# Shaping a minibinder against a phosphogluconate dehydrogenase domain

A glutamate sits in a short turn between helices of the target, its acidic side chain meeting a tyrosine and a phenylalanine of the binder. The target is a phosphogluconate dehydrogenase C-terminal domain-containing protein from Alphaproteobacteria, and the binder has 79 residues.

Target: MAKAIYAPVRQTYRVTVEQLAYLEPGLSETVCASLLVVMKQAMDECVKQGISEECAKDFLLGHMNILGAVIFGVQEGQFSDACNKAIEFGIPALMKDDWKRVFDQQEIMDSIKRIT

Starting binder: EKEVVIVIFEDGQIAYLLLDDLDFDDLTDDELDEIVRNMRNPDDYAEELRRARDSADKDNLDDLVLLFLASQAYFFAFD

In silico complex, binder last:
């Protein structure tokens, strides 16, 4: 339970309770937290090759910052051609074809039931 | 018809304001902002969420989400 004084409010959003379920746990946990765990595991694979943990961490966090800024429209730019080619391979290699089913309403309900 | 206000703070913390007894259609953005600014103690809203948790119908999506929010006290330890 937090005891802290709240920082200033940056933004508010008004949503229905149903819409919130797609944001949390759907977006924030099922997708975002799961992918962060996979990214940590990818770092560990790099460390097994003799790369220092600090190097792998800084490399990944730096790329998350830069690539996130571009793809979410915070910064103007495009991914390089090499990056796009890697994505063409990477998404099918990492994700099931039907992965978006995690946003089906019944899947959301089942997810909440498992974690509460 | 229940609605939730998602509050995002400058330090990245997220809080939820459940306005079960308020008609969202009647609140202006300024009124909502004043309610959020008067949030001084997260425990003021924890009891409302605990009551929602205790009454949840697990086959109803809205009730499941409210049960989930009541269980998330530590999800929002941020930064």
């Amino acid at each position: 339970m937090a005891k802290a004084i709240y920082a200033p409010v940056r933004q508010t959003y008004r949503v229905t309770v149903e819409q919130l379920a797609y944001l949390e746990p759907g977006l924030s946990e099922t997708v975002c937290a799961s992918l962060l765990v996979v990214m940590k595991q990818a770092m560990d694979e790099c460390v097994k090759q003799g790369i220092s943990e600090e190097c792998a961490k800084d490399f990944l966090l730096g790329h998350m910052n830069i690539l996130g800024a571009v793809i979410f429209g915070v910064q103007e730019g495009q991914f390089s051609d090499a990056c796009n080619k890697a994505i063409e391979f990477g998404i099918p290699a990492l994700m099931k074809d039907d992965w978006k089913r995690v946003f089906d309403q019944q899947e959301i309900m089942d997810s909440i039931k498992r974690i509460t | 018809e229940k609605e939730v206000v998602i509050v995002i703070f400058e330090d990245g913390q997220i809080a939820y304001l459940l306005l079960d007894d308020l008609d969202f259609d009647d609140l202006t953005d300024d009124e909502l902002d004043e309610i959020v600014r008067n949030m001084r103690n997260p425990d003021d809203y924890a009891e409302e969420l605990r009551r929602a948790r205790d009454s949840a119908d697990k086959d109803n999506l809205d009730d499941l989400v409210l049960l989930f929010l009541a269980s998330q006290a530590y999800f929002f330890a941020f930064d």

That glutamate is target Glu24. The binder's third helix lies against the helices around it, while its first strand pairs with the target strand running from Arg10 to Thr16. All structures and binding changes here are computed, not measured.

Every mutation is in the binder. Each variant is built on and compared with the template, the best design so far, which changes only where stated.

## Val4Tyr, Asp11Met, Phe68Tyr

Binder Val4, in the first strand, touches target Val17 and Leu20, and loop residue Asp11 touches target Ala7. Binder Phe68, in the third helix, meets target Glu24, Pro25, Glu29, Ile115 and Thr116. Tighter or looser after these mutations?

Result: Looser, by prediction. The binder cannot be placed reliably, so no new contacts can be read. Tyrosine may crowd position 4, but no mutation is isolated.

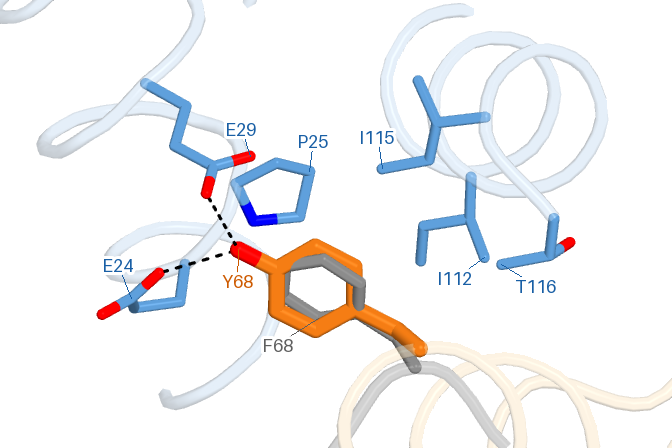
Phe68Tyr, with the old side chain gray, the new one orange, and target residues including Glu24, Pro25 and Glu29 blue. The close-ups each come from a single predicted structure, whose polar contacts are dashed; the text counts only contacts that most of the models share.

## Ile8Arg, Asp11Trp, Phe24Trp

Binder Ile8 pairs its backbone with target Arg10 and Gln11 and leans on Tyr13. In the binder's loops, Asp11 touches target Ala7 and Phe24 touches target Arg14. How would these larger residues change engagement?

Result: They weaken predicted engagement. No dependable arrangement emerges. Added bulk, or a positive charge near target Arg10, could be responsible.

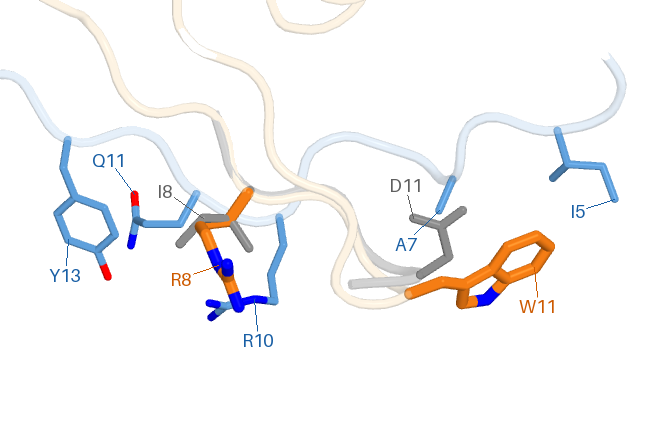
Ile8Arg and Asp11Trp with target Ala7, Arg10 and Tyr13.

## Asp11Ser, Leu69Ile

Binder Asp11 rests on target Ala7, and Leu69, in the third helix, on target Leu20. Is this variant a stronger binder?

Result: No, it is predicted to bind about as well. Ile69 still reaches target Leu20, while Ser11 makes no lasting contact, which suggests that touching target Ala7 from here matters little.

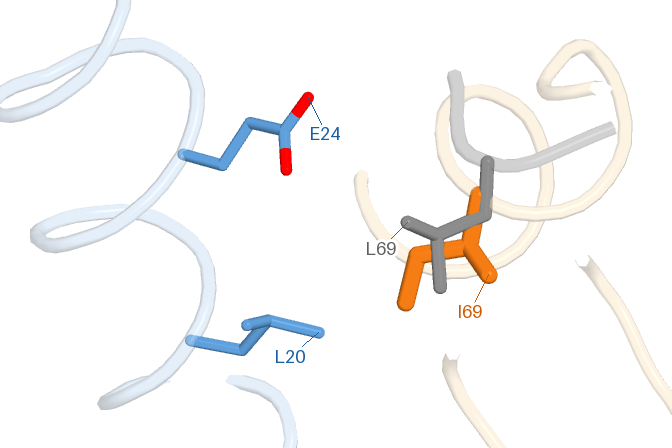
Leu69Ile with target Leu20 and Glu24.

## Ile6Tyr, Asp43Met, Phe75Tyr

Binder Ile6 pairs its backbone with target Tyr13 and nestles against Val15 and Leu20. Binder Asp43 and Phe75 have no regular target partner. How would you characterise the effect of these mutations?

Result: Unfavourable: modelled binding suffers. The complex is too uncertain to inspect. Position 6 is the natural suspect, since a ring may not fit where isoleucine does.

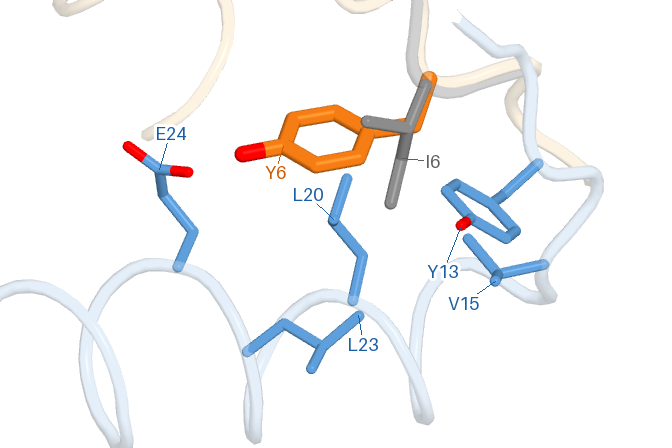
Ile6Tyr with target Tyr13, Val15 and Leu20.

## Glu10Tyr, Asp11Tyr, Phe24Glu

Binder loop residue Glu10 bonds to the backbone of target Pro8 and touches Pro8 and Arg10. Binder Asp11 and Phe24 meet target Ala7 and Arg14, respectively. Is this variant a stronger binder than the template?

Result: No, it is predicted to be weaker. Adjacent tyrosines may overfill the loop, though there is no trustworthy structure to confirm it.

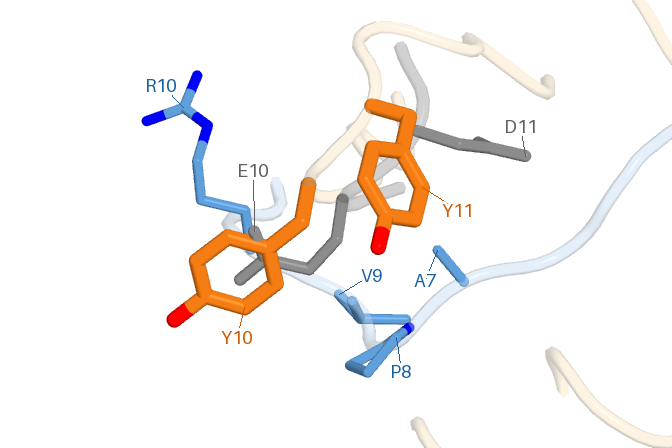
Glu10Tyr and Asp11Tyr with target Ala7, Pro8 and Arg10.

## Leu61Val, Leu67Glu

In the binder's third helix, Leu61 touches target Glu18, Gln105 and Met109, and Leu67 touches target Thr116. Tighter or looser after replacing both?

Result: Neither, really, in the prediction. Val61 keeps only target Met109, and Glu67 loses contact. Elsewhere, binder Leu19 gains target Arg14 while binder Gln72 loses its hydrogen bond to target Glu29. The surrendered contacts appear dispensable, or are offset.

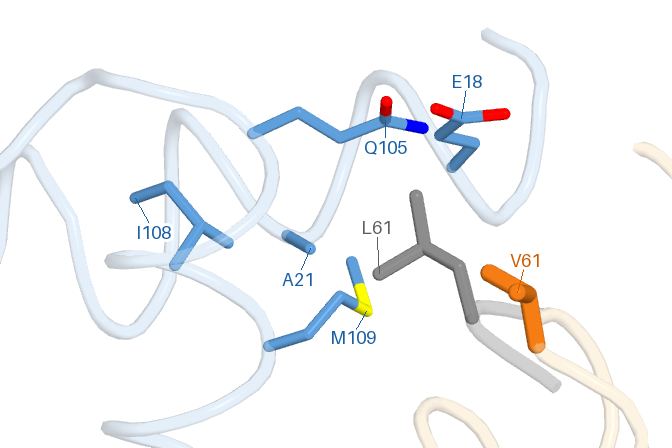
Leu61Val with target Glu18, Gln105 and Met109.

## Glu10Leu, Phe68Met, Leu69Gln

Binder Glu10 lies against target Pro8 and Arg10, Phe68 covers the patch around target Glu24, and Leu69 meets target Leu20. How would these mutations change engagement?

Result: They weaken it, as computed. The binder's placement becomes doubtful. A polar glutamine may suit target Leu20 poorly, but the other mutations could contribute.

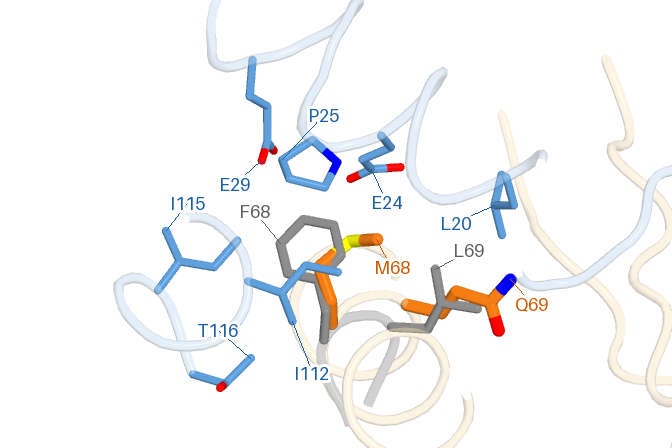
Phe68Met and Leu69Gln with target Leu20, Glu24 and Pro25.

## Pro42Lys, Asp43Glu

Pro42 and Asp43 belong to the binder's second helix, and neither consistently touches the target. Is this variant a stronger binder?

Result: No, it is expected to bind about as well. The new residues also stay free of the target, which probably explains the result, although binder Ile6 picks up packing against target Tyr13.

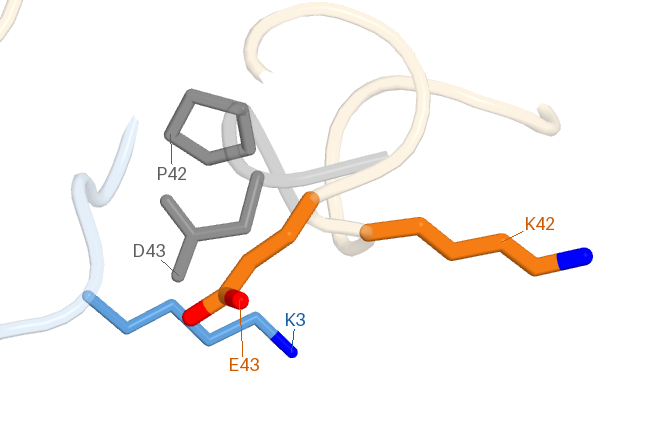
Pro42Lys and Asp43Glu with target Lys3, the old binder overlaid on the new pose.

## Ile8Val, Leu69Ile, Phe75Met

Binder Ile8 pairs with the target strand and touches its Tyr13. Binder Leu69 meets target Leu20, and binder Phe75 sits in a loop without a steady partner. What is the effect on binding?

Result: Neutral: predicted binding is essentially unaltered. Val8 and Ile69 preserve the old contacts and Met75 adds none, so similar hydrophobic residues seem interchangeable here.

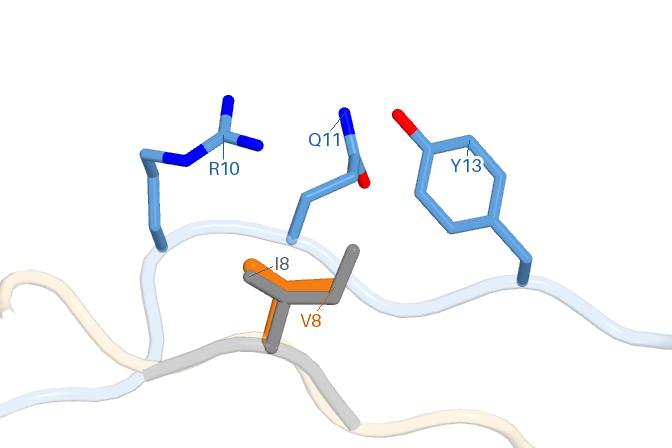
Ile8Val with target Arg10, Gln11 and Tyr13.

## Glu3Ser, Val5Asn, Phe9Met

Along the binder's first strand, Glu3 touches target Val15, Val5 touches target Thr12, and Phe9 spans target Tyr6, Ala7 and Val9. Is this variant stronger than the template?

Result: No, the two are modelled as equivalent. Ser3 touches target Arg14, Asn5 hydrogen-bonds to it, and Met9 keeps only target Ala7. Gains and losses may cancel.

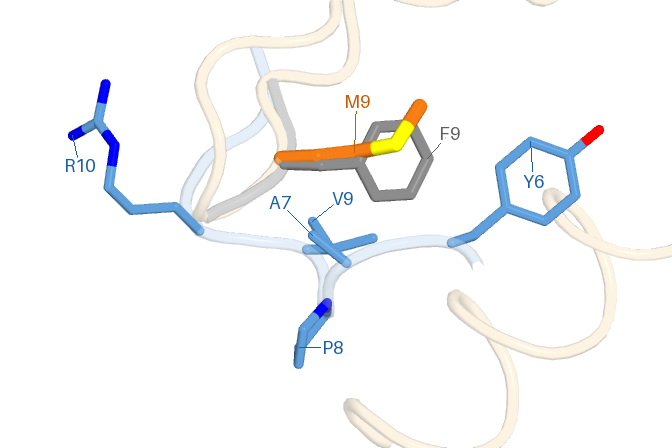
Phe9Met with target Tyr6, Ala7 and Val9.

## Phe68Leu, Phe75Trp

Binder Phe68 contacts target Glu24, Pro25, Glu29, Ile115 and Thr116, whereas binder Phe75 holds no lasting contact. Tighter or looser with leucine and tryptophan?

Result: Neither, according to the model. Leu68 fits against target Glu24, Ile112 and Ile115, and Trp75 remains unengaged. Position 68 apparently does not require an aromatic ring.

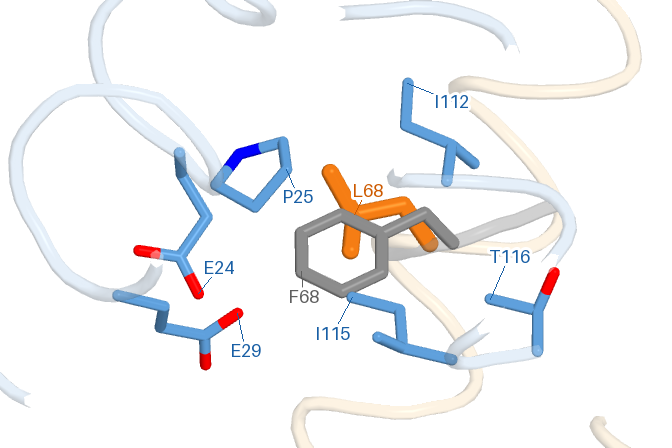
Phe68Leu with target Glu24, Ile112 and Ile115.

## Lys2Arg, Asp62Glu, Val65Gln

Binder Lys2 pairs its backbone with target Val17. In the binder's third helix, Asp62 also touches that valine, and Val65 meets target Val17, Leu20 and Ala21. How would these mutations change engagement?

Result: They strengthen predicted engagement, and this variant becomes the template. Arg2 keeps the backbone bond, and Glu62 extends to target Glu18. Gln65 still touches target Val17 and Ala21 and adds a hydrogen bond to the backbone of Glu24. A side chain long enough both to pack and to bond is a plausible explanation, though the credit cannot be divided.

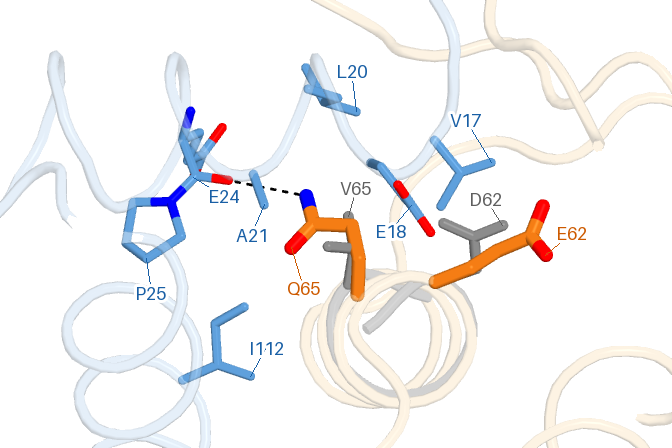
Val65Gln and Asp62Glu with target Val17, Glu18, Ala21 and Glu24.

## Glu3Leu, Arg40Ile, Leu64Trp

In this template, Glu3 forms a salt bridge with target Arg14 and touches Val15 and Thr16. Binder Leu64, in the third helix, meets target Met109, Ile112 and Lys113, while binder loop residue Arg40 has no steady partner. Is this variant a stronger binder?

Result: No, it is predicted to be weaker. Leu3 retains only target Thr16, and Trp64 trades the leucine's partners for target Val17. Losing the salt bridge, the helix packing or both is the likely cost.

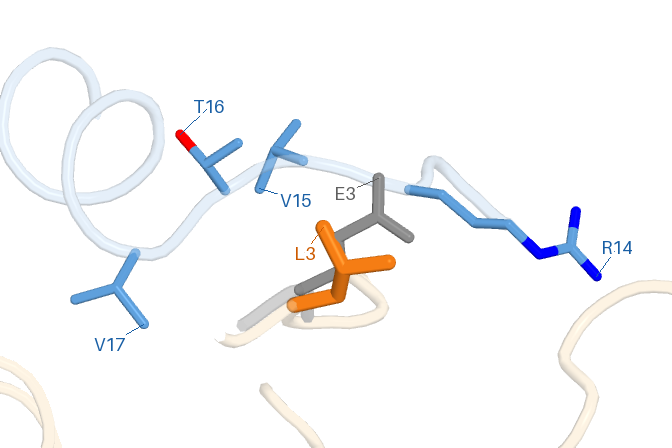
Glu3Leu with target Arg14, Val15 and Thr16.

## Leu19Asp, Asp33Thr

Binder Leu19, in a loop, rests against target Arg14. Asp33, in the binder's first helix, makes no persistent contact. How would you characterise these mutations?

Result: Favourable: computed binding improves, and both enter the template. Asp19 stays against target Arg14 and adds a salt bridge, while Thr33 reaches target Tyr6. Answering the arginine's charge probably helps, and the threonine may too.

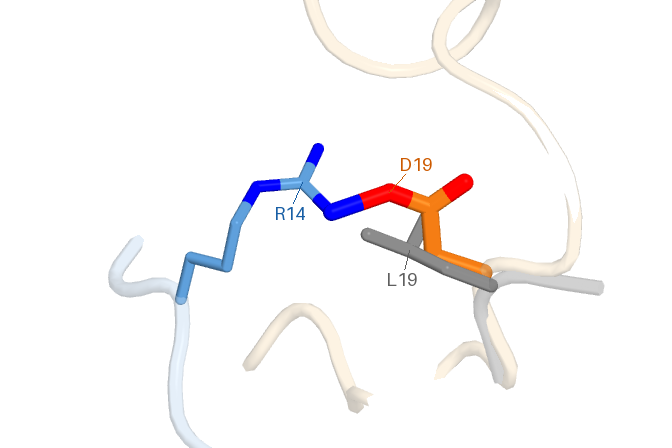
Leu19Asp with target Arg14.

## Ile8Ser, Glu10Gln

Binder Ile8 covers target Tyr13, binder Glu10 touches target Pro8 and Arg10, and both make backbone bonds. Is this variant stronger than the template?

Result: No, it is predicted to be equivalent. The backbone bonds survive, Gln10 keeps the old contacts, and Ser8 exchanges packing on target Tyr13 for a hydrogen bond to target Arg10. The backbone may matter more than the side chain here.

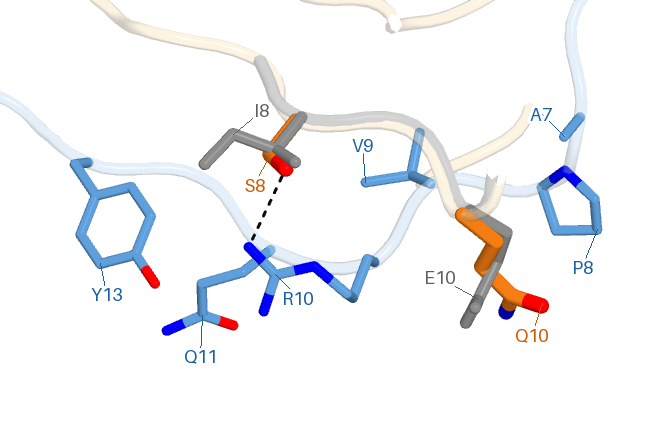
Glu10Gln and Ile8Ser with target Pro8, Arg10 and Tyr13.

## Gln13Asn, Leu61Arg

Gln13, in the binder's second strand, touches target Tyr6. Binder Leu61 sits among target Glu18, Tyr22, Gln105 and Met109. Tighter or looser after these mutations?

Result: Far looser, as modelled. Asn13 loses contact. Arg61 forms a salt bridge with target Glu18 and still touches Met109, but the binder shifts, and its Asp19 and Asp25 lose their salt bridges to target Arg14. Accommodating a long, charged residue may cost better interactions elsewhere.

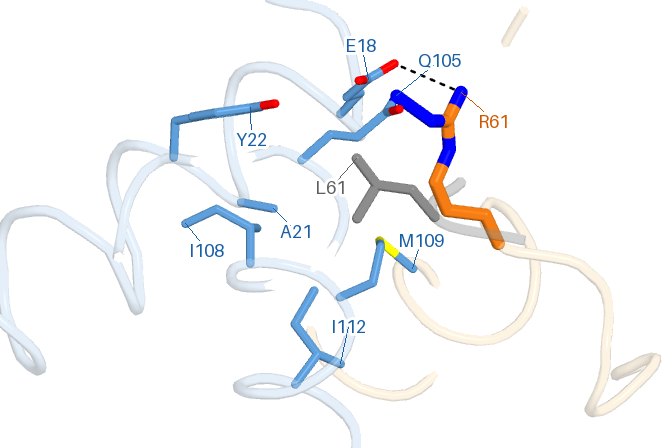
Leu61Arg with target Glu18, Tyr22, Gln105 and Met109.

## Val4Gln, Asp11Val, Leu64Ile

Binder Val4 lies against target Val17 and Leu20, Asp11 against target Ala7, and Leu64 against target Met109 and Lys113. How would these mutations change engagement?

Result: They greatly weaken predicted engagement. No credible bound structure remains to explain why. One possibility is that glutamine's polar amide is unwelcome in the hydrophobic surroundings of position 4.

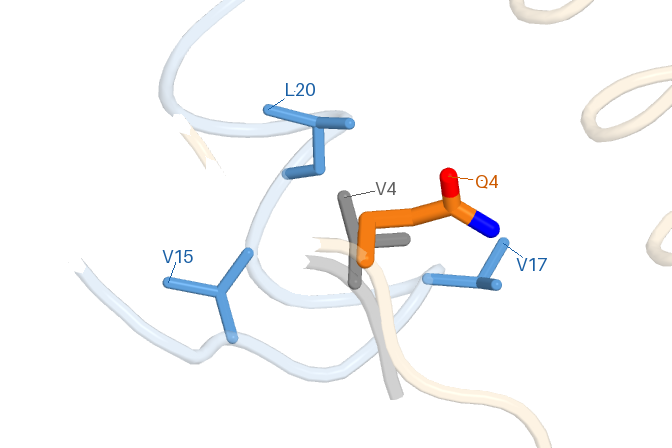
Val4Gln with target Val15, Val17 and Leu20.

## Val5Leu, Glu10Ser, Ala73Gly

Binder Val5 now only grazes target Thr12, Tyr13 and Arg14. Binder Glu10 meets target Pro8 and Arg10, and binder loop residue Ala73 has no regular contact. Is this variant a stronger binder?

Result: Yes, it is predicted to be stronger, and it becomes the template. Leu5 settles onto target Thr12 and Arg14, Ser10 keeps its backbone bond and packing with target Pro8, and Gly73 stays unengaged. Binder Phe9, Thr33 and Val36 gain target Ile5 as contacts with target Tyr6 fall away. Leucine's longer reach or this repacking could explain the gain.

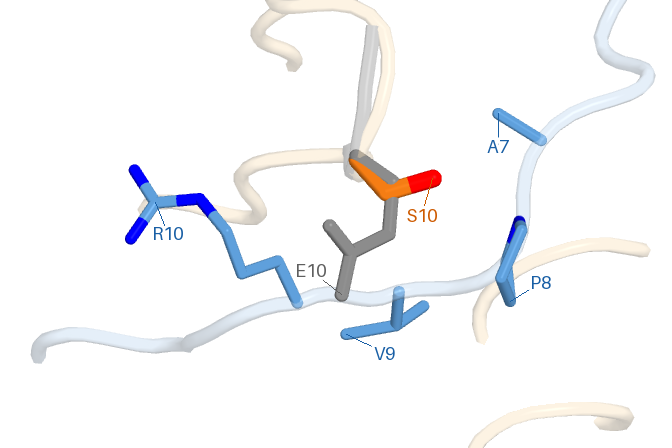
Glu10Ser with target Pro8, Val9 and Arg10.

## Asn38Arg, Phe68Tyr

Asn38, in the binder's first helix, has no steady target partner. Binder Phe68 now touches target Glu24, Pro25, Ile112 and Ile115. What is the effect on binding?

Result: Unfavourable: predicted binding suffers. Tyr68 keeps that packing and adds hydrogen bonds to target Glu24 and Glu29, so its contacts do not explain the loss. Arg38 finds no partner, and binder packing retreats from target Ile5 toward Tyr6. That reversal, or the cost of stripping water from a hydroxyl, may outweigh the new bonds.

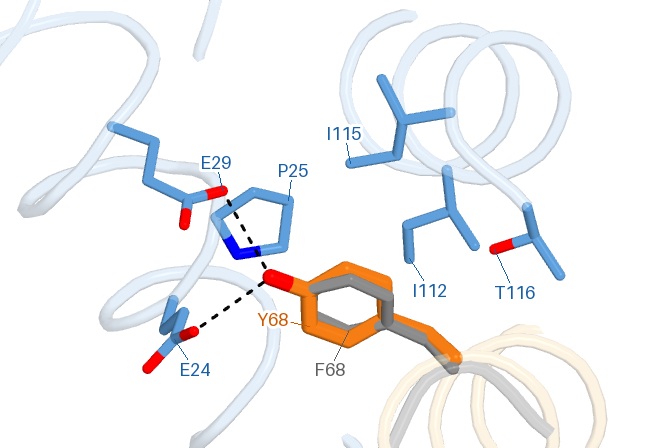
Phe68Tyr with target Glu24, Pro25, Glu29 and Ile115.

## What this target wants

The best design carries Lys2Arg, Val5Leu, Glu10Ser, Leu19Asp, Asp33Thr, Asp62Glu, Val65Gln and Ala73Gly. It is predicted to bind far better than the start, with a confidently modelled interface.

Final binder: EREVLIVIFSDGQIAYLLDDDLDFDDLTDDELTEIVRNMRNPDDYAEELRRARDSADKDNLEDLQLLFLASQGYFFAFD

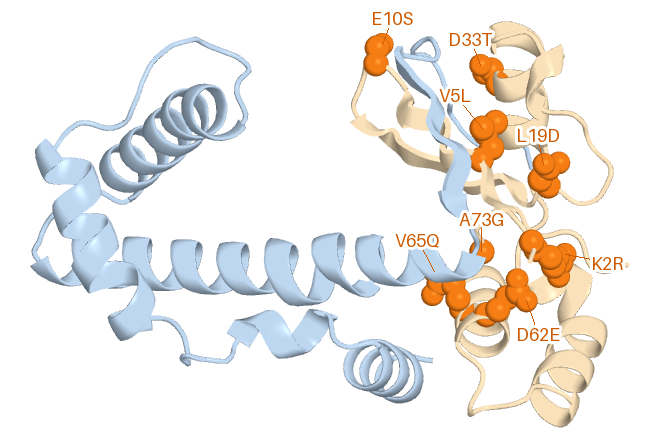
The final complex, with the target pale blue, the binder pale orange and side chains that differ from the start as orange spheres.

The predictions favor backbone pairing through binder positions 2, 4, 6, 8 and 10, with branched hydrophobic residues at 4 and 6 facing target Val15, Val17 and Leu20. Positions 8 and 10 accept side chains as small as serine. Target Arg14 is best met by acidic residues at binder positions 3, 19 and 25, with leucine at 5 alongside, while binder Phe9, Thr33 and Val36 gather around target Ile5.

Along the binder's third helix, the predictions favor aliphatic residues at 61, 64 and 69, glutamate at 62 together with glutamine at 65, and phenylalanine or leucine at 68. Binder Tyr16, Gln65 and Tyr74 supply hydrogen bonds to target Glu24.

The warnings are tentative, because mutations come in groups. The predictions disfavor variants with tyrosine or glutamine at binder position 4, tyrosine at 6 or 68, large aromatics at 10 and 11, arginine at 61 or tryptophan at 64. They also suggest that a new hydrogen bond or salt bridge is a poor trade if it costs the charge pairing at target Arg14 or the packing around target Ile5.